# Side-chain chemistry at a minibinder interface with a DUF5675 protein

This site on a DUF5675 domain-containing protein from Bacteroidota mixes nonpolar side chains from strands and a helix with exposed backbone groups and charged loops. A binder must cover the oily surface while compensating any polar groups that it strips of water.

Target sequence: MELELTRTVKTNTSTIGELKINGVFECFILEDRDRGLKQSMTISELTELKVRTRTAIPSGRYEIVISFSQRFQKMLPLLLNVPAFEGIRIHPGNTDADTEGCLLPGKNKAPDMVTNSRVAFKTLFEKIQVAMQREKLFITIS

Starting 64-residue helical minibinder: GEREREREREMERIAYIFNRLFRRGLAREMDRFYERRMRRSGSRKRRRDLARMMRFYMRLFRRR

In silico complex, binder last:
């Protein structure tokens, strides 16, 4: 399963992108501010650009697994090997959380937020669970 | 803090292995891996979290 996140609306506060599954639009994604981080950068370069806990993760390609989140006390999608970041998940939420760089799905977009995040997440998580039975899951962020 | 980040990294490593075994249909291997991790866990909280992850994957096996 190939998830494709295209970052389209960028502000000083947040980034809203369009998520496609195998080329078909699925939902919007809210992230923290895009500060130009790229997966190919060194840890030193990423650390210099990553100011505080309000930075979107580096663009690039990441494998997704499902794991238990101690913070949320439930099983959630997890992005593996995100340089300079730990615990990057897809989870419901309307505003930037206390966690760095997480991906918040929504049915609709609004300035610096998404709406109906629980509904969007439920649909997406069901598709992830079905696909992981057959294949590796990857997200490409650009 | 640092304790939470260390637990998250450990759960990430375990989840990667569970996912790999699940895709290959290796339920018995997953059960053996789970039992080994349970024996090595010194914390009731870690054992509880590991058991929740194992239950999740076992439910997915039944749906295959």
């Amino acid at each position: 399963m190939e998830l494709e996140l295209t970052r389209t609306v960028k502000t000083n506060t947040s980034t809203i992108g369009e998520l496609k599954i195998n080329g078909v639009f699925e939902c919007f994604i809210l992230e923290d501010r895009d500060r130009g981080l790229k997966q190919s950068m060194t840890i030193s370069e990423l650390t210099e650009l990553k100011v505080r806990t309000r930075t979107a993760i580096p663009s690039g390609r990441y494998e997704i697994v499902i794991s238990f989140s101690q913070r949320f006390q439930k099983m959630l999608p997890l992005l593996l090997n995100v340089p300079a970041f730990e615990g990057i998940r897809i989870h419901p939420g309307n505003t930037d959380a206390d966690t760095e760089g997480c991906l918040l799905p929504g049915k609709n977009k609004a300035p610096d937020m998404v709406t109906n995040s629980r509904v969007a997440f439920k649909t997406l998580f069901e598709k992830i669970q079905v696909a992981m039975q057959r294949e590796k899951l990857f997200i490409t962020i650009s | 803090g640092e304790r939470e980040r260390e637990r998250e990294r450990e759960m990430e490593r375990i989840a990667y292995i569970f996912n790999r075994l699940f895709r290959r249909g290796l339920a018995r291997e997953m059960d053996r891996f789970y039992e080994r991790r349970m024996r090595r866990s010194g914390s009731r909280k870690r054992r509880r979290d590991l058991a929740r992850m194992m239950r999740f994957y076992m439910r997915l096996f039944r749906r295959r």

All structures and outcomes described here were computed predictions, and none was verified experimentally. Each design was made by replacing binder residues in the best design so far and was then compared with it.

## The surface around target F68 and Q70

The first design carried R7T in helix 1, where the arginine had hydrogen-bonded to target Q70. Predicted binding was essentially unchanged, and the replacement was not kept. Threonine only grazed Q70, suggesting that this bond contributed little.

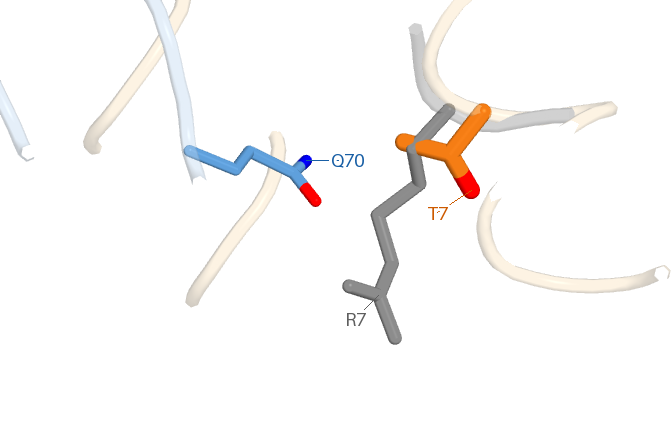
R7T beside target Q70, with the old side chain in gray, the new one in orange and the target in blue. Throughout, dashed lines are the polar contacts of just the one model drawn; the text goes by what most predictions agree on, which may be fewer bonds.

D49N altered a helix 3 aspartate that lay against target F68 and hydrogen-bonded to target Q70. The design performed on a par with the start in silico and was set aside. Asparagine preserved both contacts, so the negative charge appeared dispensable.

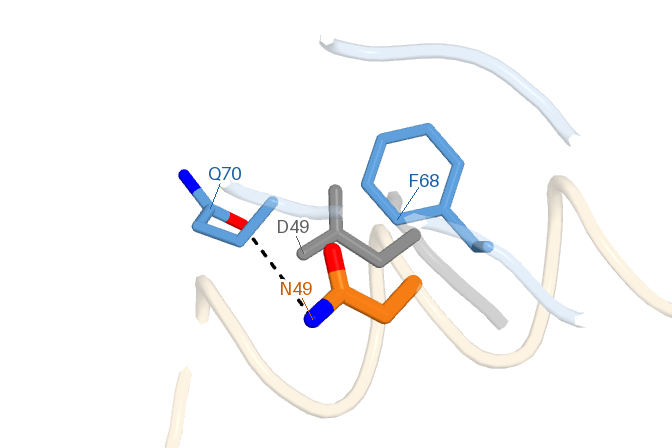
D49N with target F68 and Q70.

M53W replaced a helix 3 methionine nestled among target S67, F68 and M75. The modelled interaction got weaker, and the binder could not be placed reliably. A rigid indole may have been too bulky for a space that accommodated flexible methionine.

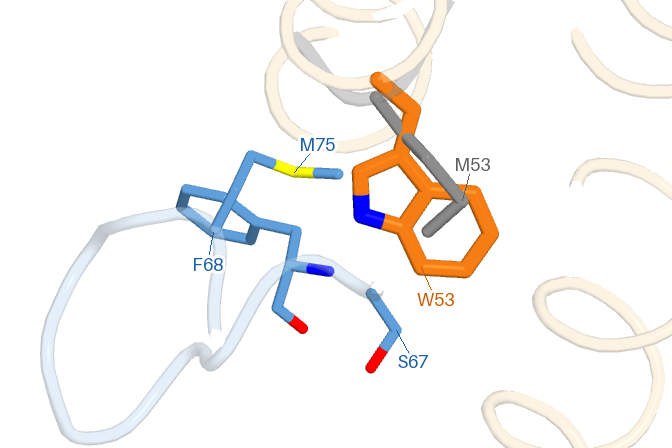
M53W with target S67, F68 and M75.

The next design combined D49L+R52I+Y57M+R64G. The original residues had hydrogen-bonded to target Q70, Q73, the I66 backbone and the Q133 backbone, respectively. Predicted binding was far weaker, and no dependable complex emerged. The combined loss of polar contacts was a plausible cause, but no single replacement could be blamed.

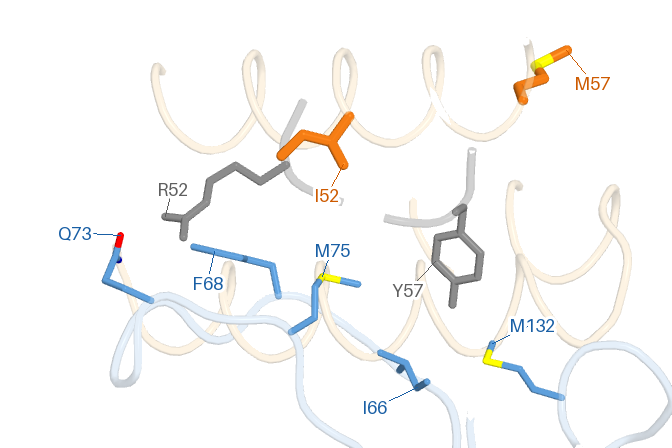
Y57M and R52I superimposed on the earlier pose, with target I66, F68, Q73, M75 and M132.

## The patch around target V65 and M132

N19I changed a helix 1 asparagine that rested on target V65. This design outperformed the start in silico and became the best design so far. Isoleucine bridged target V65 and M132, probably suiting these nonpolar neighbours better than an amide had. Elsewhere, binder E8 and R23 gained hydrogen bonds to the target backbone at Q70 and E135, and binder M11 reached target F68, while binder F22 lost contact with target M132 and Q133.

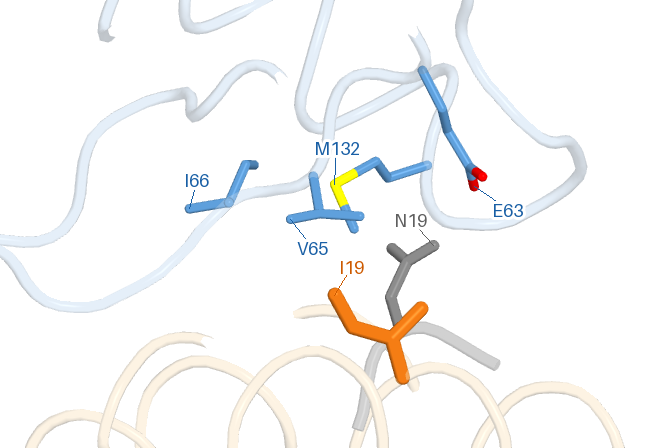
N19I with target V65, I66 and M132.

Near the end of helix 3, R63Q replaced an arginine that only brushed target Q133. Predicted binding held steady, and arginine was retained. Glutamine made equally marginal contact, consistent with a peripheral position.

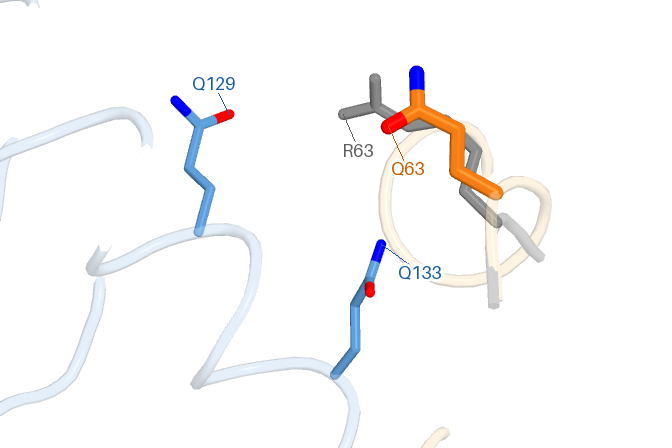
R63Q with target Q129 and Q133.

I19V shortened the side chain spanning target V65 and M132. The modelled interaction was about as strong as before, so isoleucine stayed. Valine lost V65 but still reached M132, and binder R5 picked up target E86. Nonpolar contact with M132 may therefore have been the useful feature shared by both branched residues.

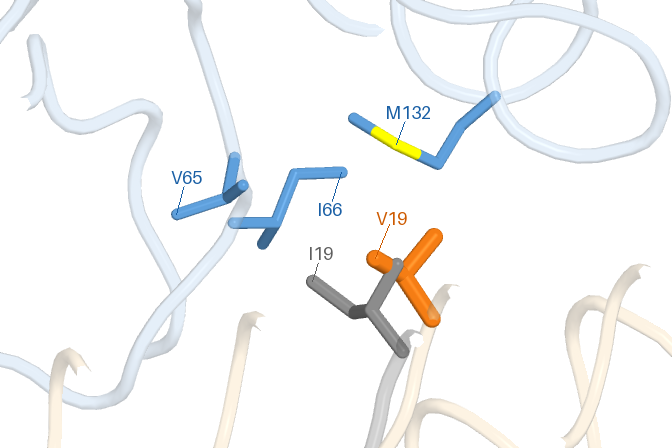
I19V with target V65, I66 and M132.

## The polar margins near target R89, E135 and Q70

E8P replaced a helix 1 glutamate that formed a salt bridge with target R89 and a hydrogen bond to the target Q70 backbone. The design underperformed in silico. Proline made no persistent target contact, and binder M11 slipped off target F68. The lost charge pair probably mattered, and proline may also have disturbed the helix.

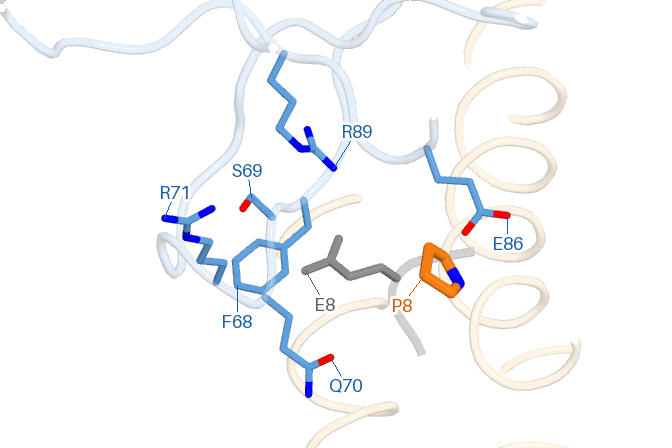
E8P with target F68, Q70 and R89.

One helical turn along, E12N changed a glutamate that leaned on target L78. Predicted binding was stronger, and the replacement was carried forward with N19I. Asparagine kept that contact and hydrogen-bonded to target S67 and R89, while binder Y16 reached target V65. The shorter, neutral amide apparently fitted these polar partners better than the carboxylate, despite the nearby positive charge.

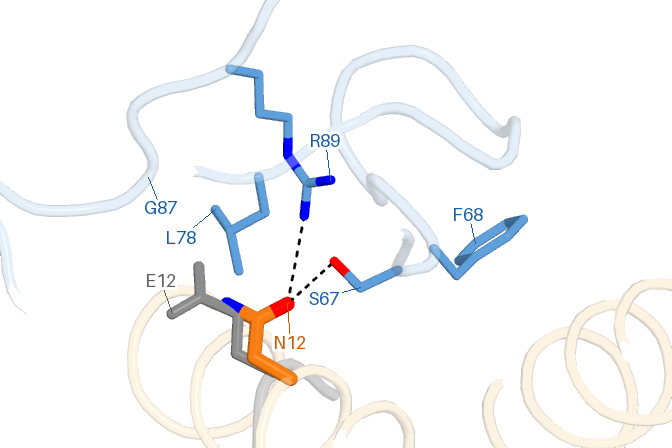
E12N with target S67, L78 and R89.

R23L replaced a helix 1 arginine that hydrogen-bonded to the target backbone at M132 and E135 and also touched target K136. The modelled interaction got much weaker, leaving the binder's placement uncertain. Leucine's side chain cannot donate hydrogen bonds, so an anchor at the end of the target helix was probably lost.

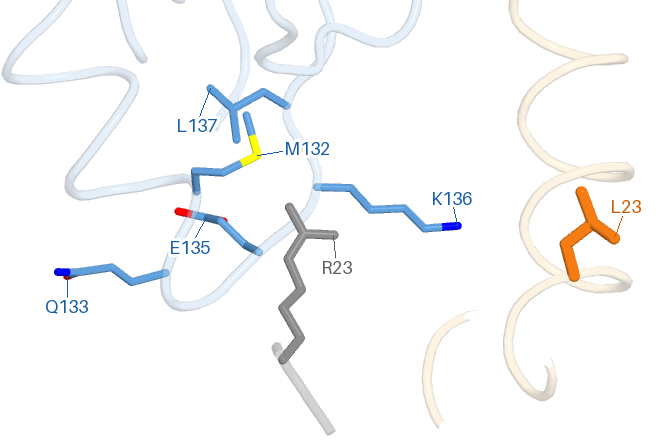
R23L superimposed on the earlier pose, with target M132, E135 and K136.

D49N was then tried in the updated background, where the aspartate still contacted target F68 and Q70. It made no appreciable difference to predicted binding and was not adopted. Asparagine stayed against F68 but lost the Q70 hydrogen bond, and binder Y16 left target V65. Neither lost contact seemed essential.

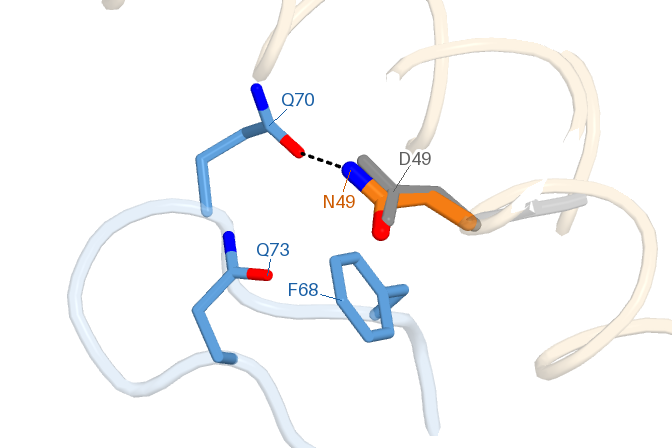
D49N with target F68, Q70 and Q73.

E8I exchanged the glutamate paired with target R89 for a branched hydrocarbon. This design underperformed by a wide margin in silico and gave no trustworthy binding geometry. Because isoleucine and proline both removed the carboxylate, the salt bridge was the likeliest common factor, although the contacts did not explain why isoleucine cost more.

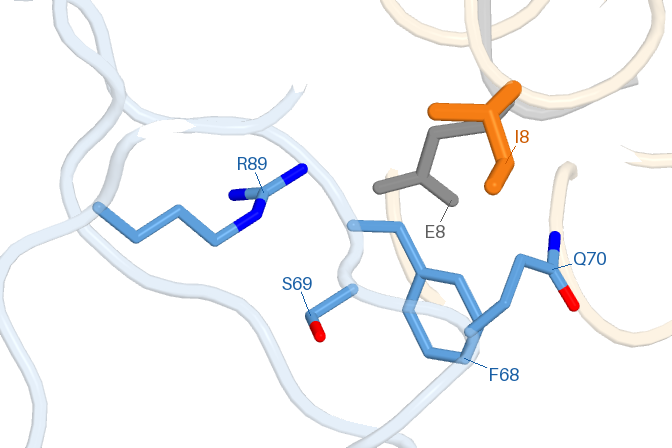
E8I with target Q70 and R89.

## The central nonpolar face and its borders

R9Q+R52A+M53H+F56L altered both contacting helices. Binder R9 had paired with target E86, R52 and M53 had covered target F68, and F56 had sat among target I66, M75, F125 and Q129. Predicted binding fell sharply, and the new contacts could not be assigned. Poorer filling of the nonpolar face may have contributed, though the individual effects were inseparable.

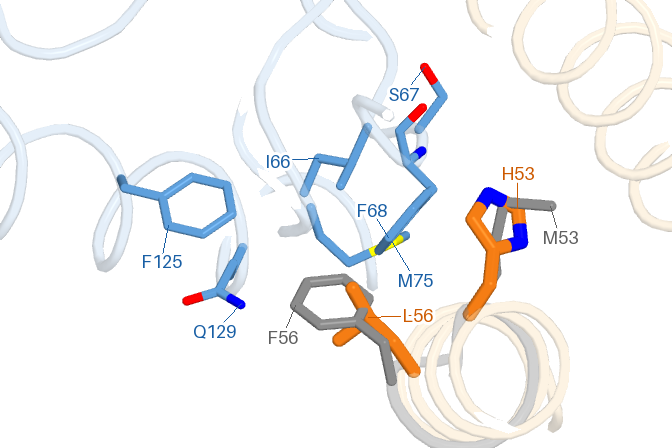
F56L and M53H with target I66, F68, M75 and F125.

F56R changed only the helix 3 phenylalanine lodged against target I66, M75, F125 and Q129. The modelled interaction became far weaker, with no well-defined complex. Placing a charge in this largely hydrophobic recess probably sacrificed aromatic packing and added a desolvation cost.

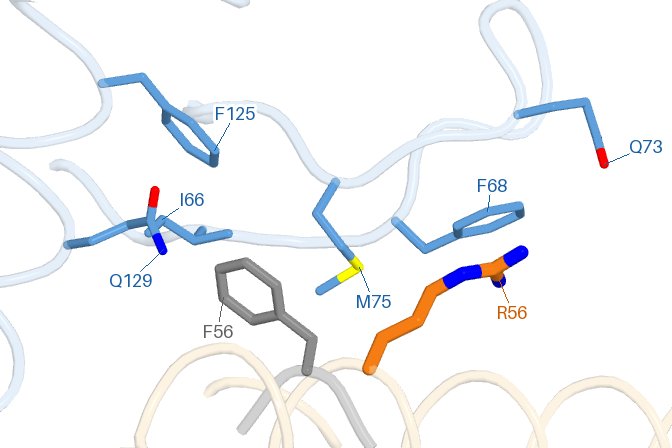
F56R with target I66, M75, F125 and Q129.

In R9H+A15Y+Y16M+Y57I, the outgoing arginine had paired with target E86 and the alanine had touched target S67. Binder Y16 had covered target V65 and L80, while binder Y57 had contacted target I66 and M75 and hydrogen-bonded to the I66 backbone. The design greatly underperformed in silico, and its orientation was unresolved. Crowding by tyrosine at the former alanine site was one possible cause, but it was never tested alone.

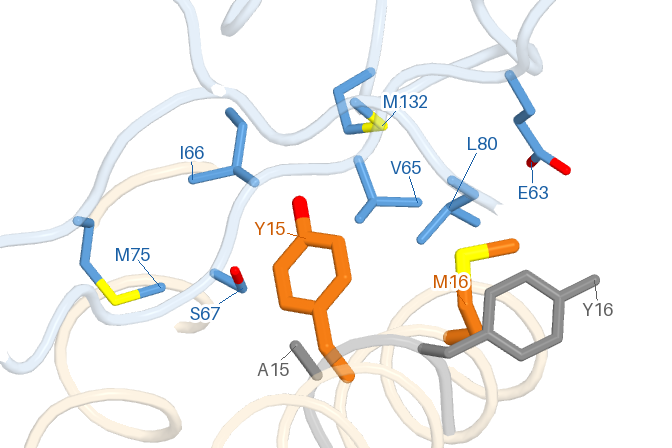
Y16M and A15Y with target V65, S67 and L80.

Y16V+K45Q+D49Q+Y57F replaced the same tyrosines, the aspartate beside target F68 and Q70, and a helix 3 lysine with no lasting target contact. The modelled interaction got stronger, and all four replacements were kept. Binder V16 still covered target V65 and L80, Q49 preserved the aspartate's contacts, and Q45 just skimmed target Q70. Binder F57 stayed against target I66 and M75 without the backbone hydrogen bond. The tyrosine hydroxyls thus seemed unnecessary, but the contacts did not reveal which replacement produced the gain.

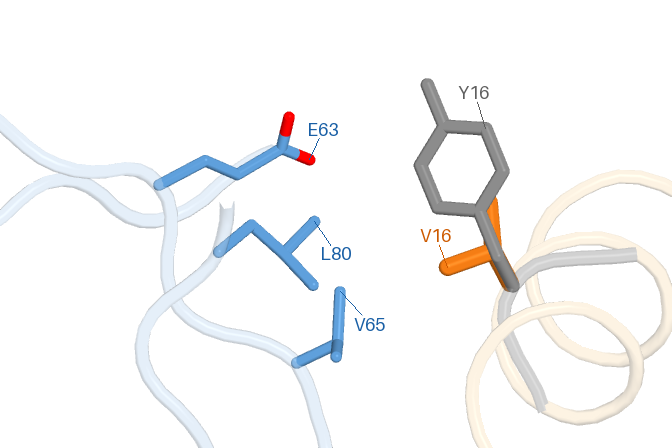
Y16V with target E63, V65 and L80.

R23L was repeated in this background, where the arginine still hydrogen-bonded to the backbone of target M132 and E135. Predicted binding was again far weaker, and no reliable arrangement was found. The repeat supported the inference that these backbone bonds helped hold helix 1 in place.

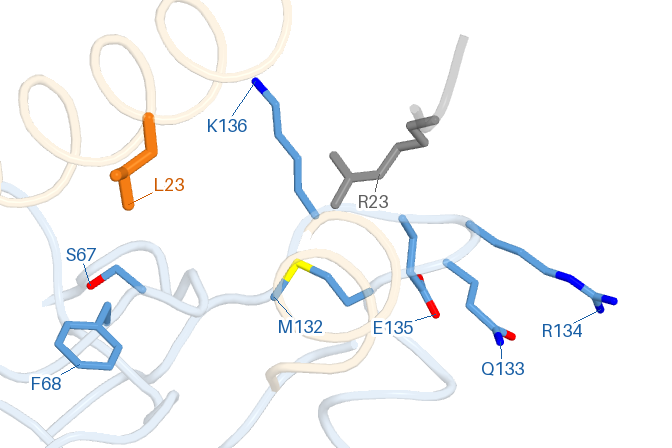
R23L superimposed on the earlier pose, with target M132, Q133, E135 and K136.

## The interface as a whole

The best design overall carried E12N+Y16V+N19I+K45Q+D49Q+Y57F. It far outperformed the start in silico, and its interface was predicted with confidence.

Final sequence: GEREREREREMNRIAVIFIRLFRRGLAREMDRFYERRMRRSGSRQRRRQLARMMRFFMRLFRRR

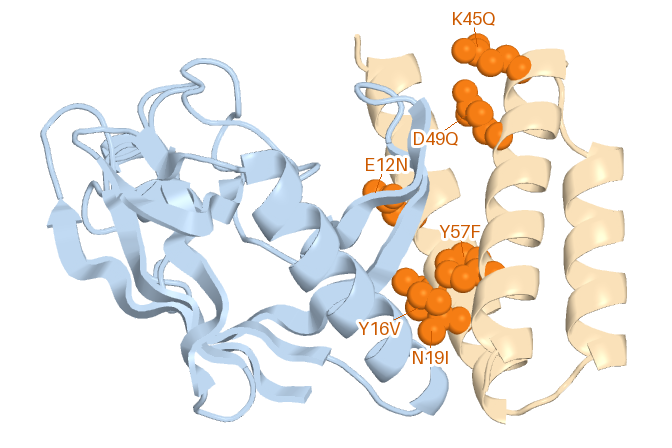
The final complex, with the target in pale blue, the binder in pale orange and the side chains that differ from the start as orange spheres.

The predictions favored a close-fitting nonpolar centre. On binder helix 3, this meant flexible M53 against target F68 and M75, aromatic F56 in the recess lined by target I66, M75 and F125, and a neighbouring ring at position 57 that needed no hydroxyl. On helix 1, it meant isoleucine or valine at position 19 against target M132, with valine sufficient at position 16.

Around that centre, the predictions favored specific polar partners: binder E8 for target R89, binder N12 for target S67 and R89, and binder R23 for the target backbone at M132 and E135. Binder positions 7, 49 and 63 tolerated neutral polar replacements. The changes to avoid, according to the predictions, were nonpolar residues at binder positions 8 and 23, a bulky ring at position 53 and a positive charge at position 56.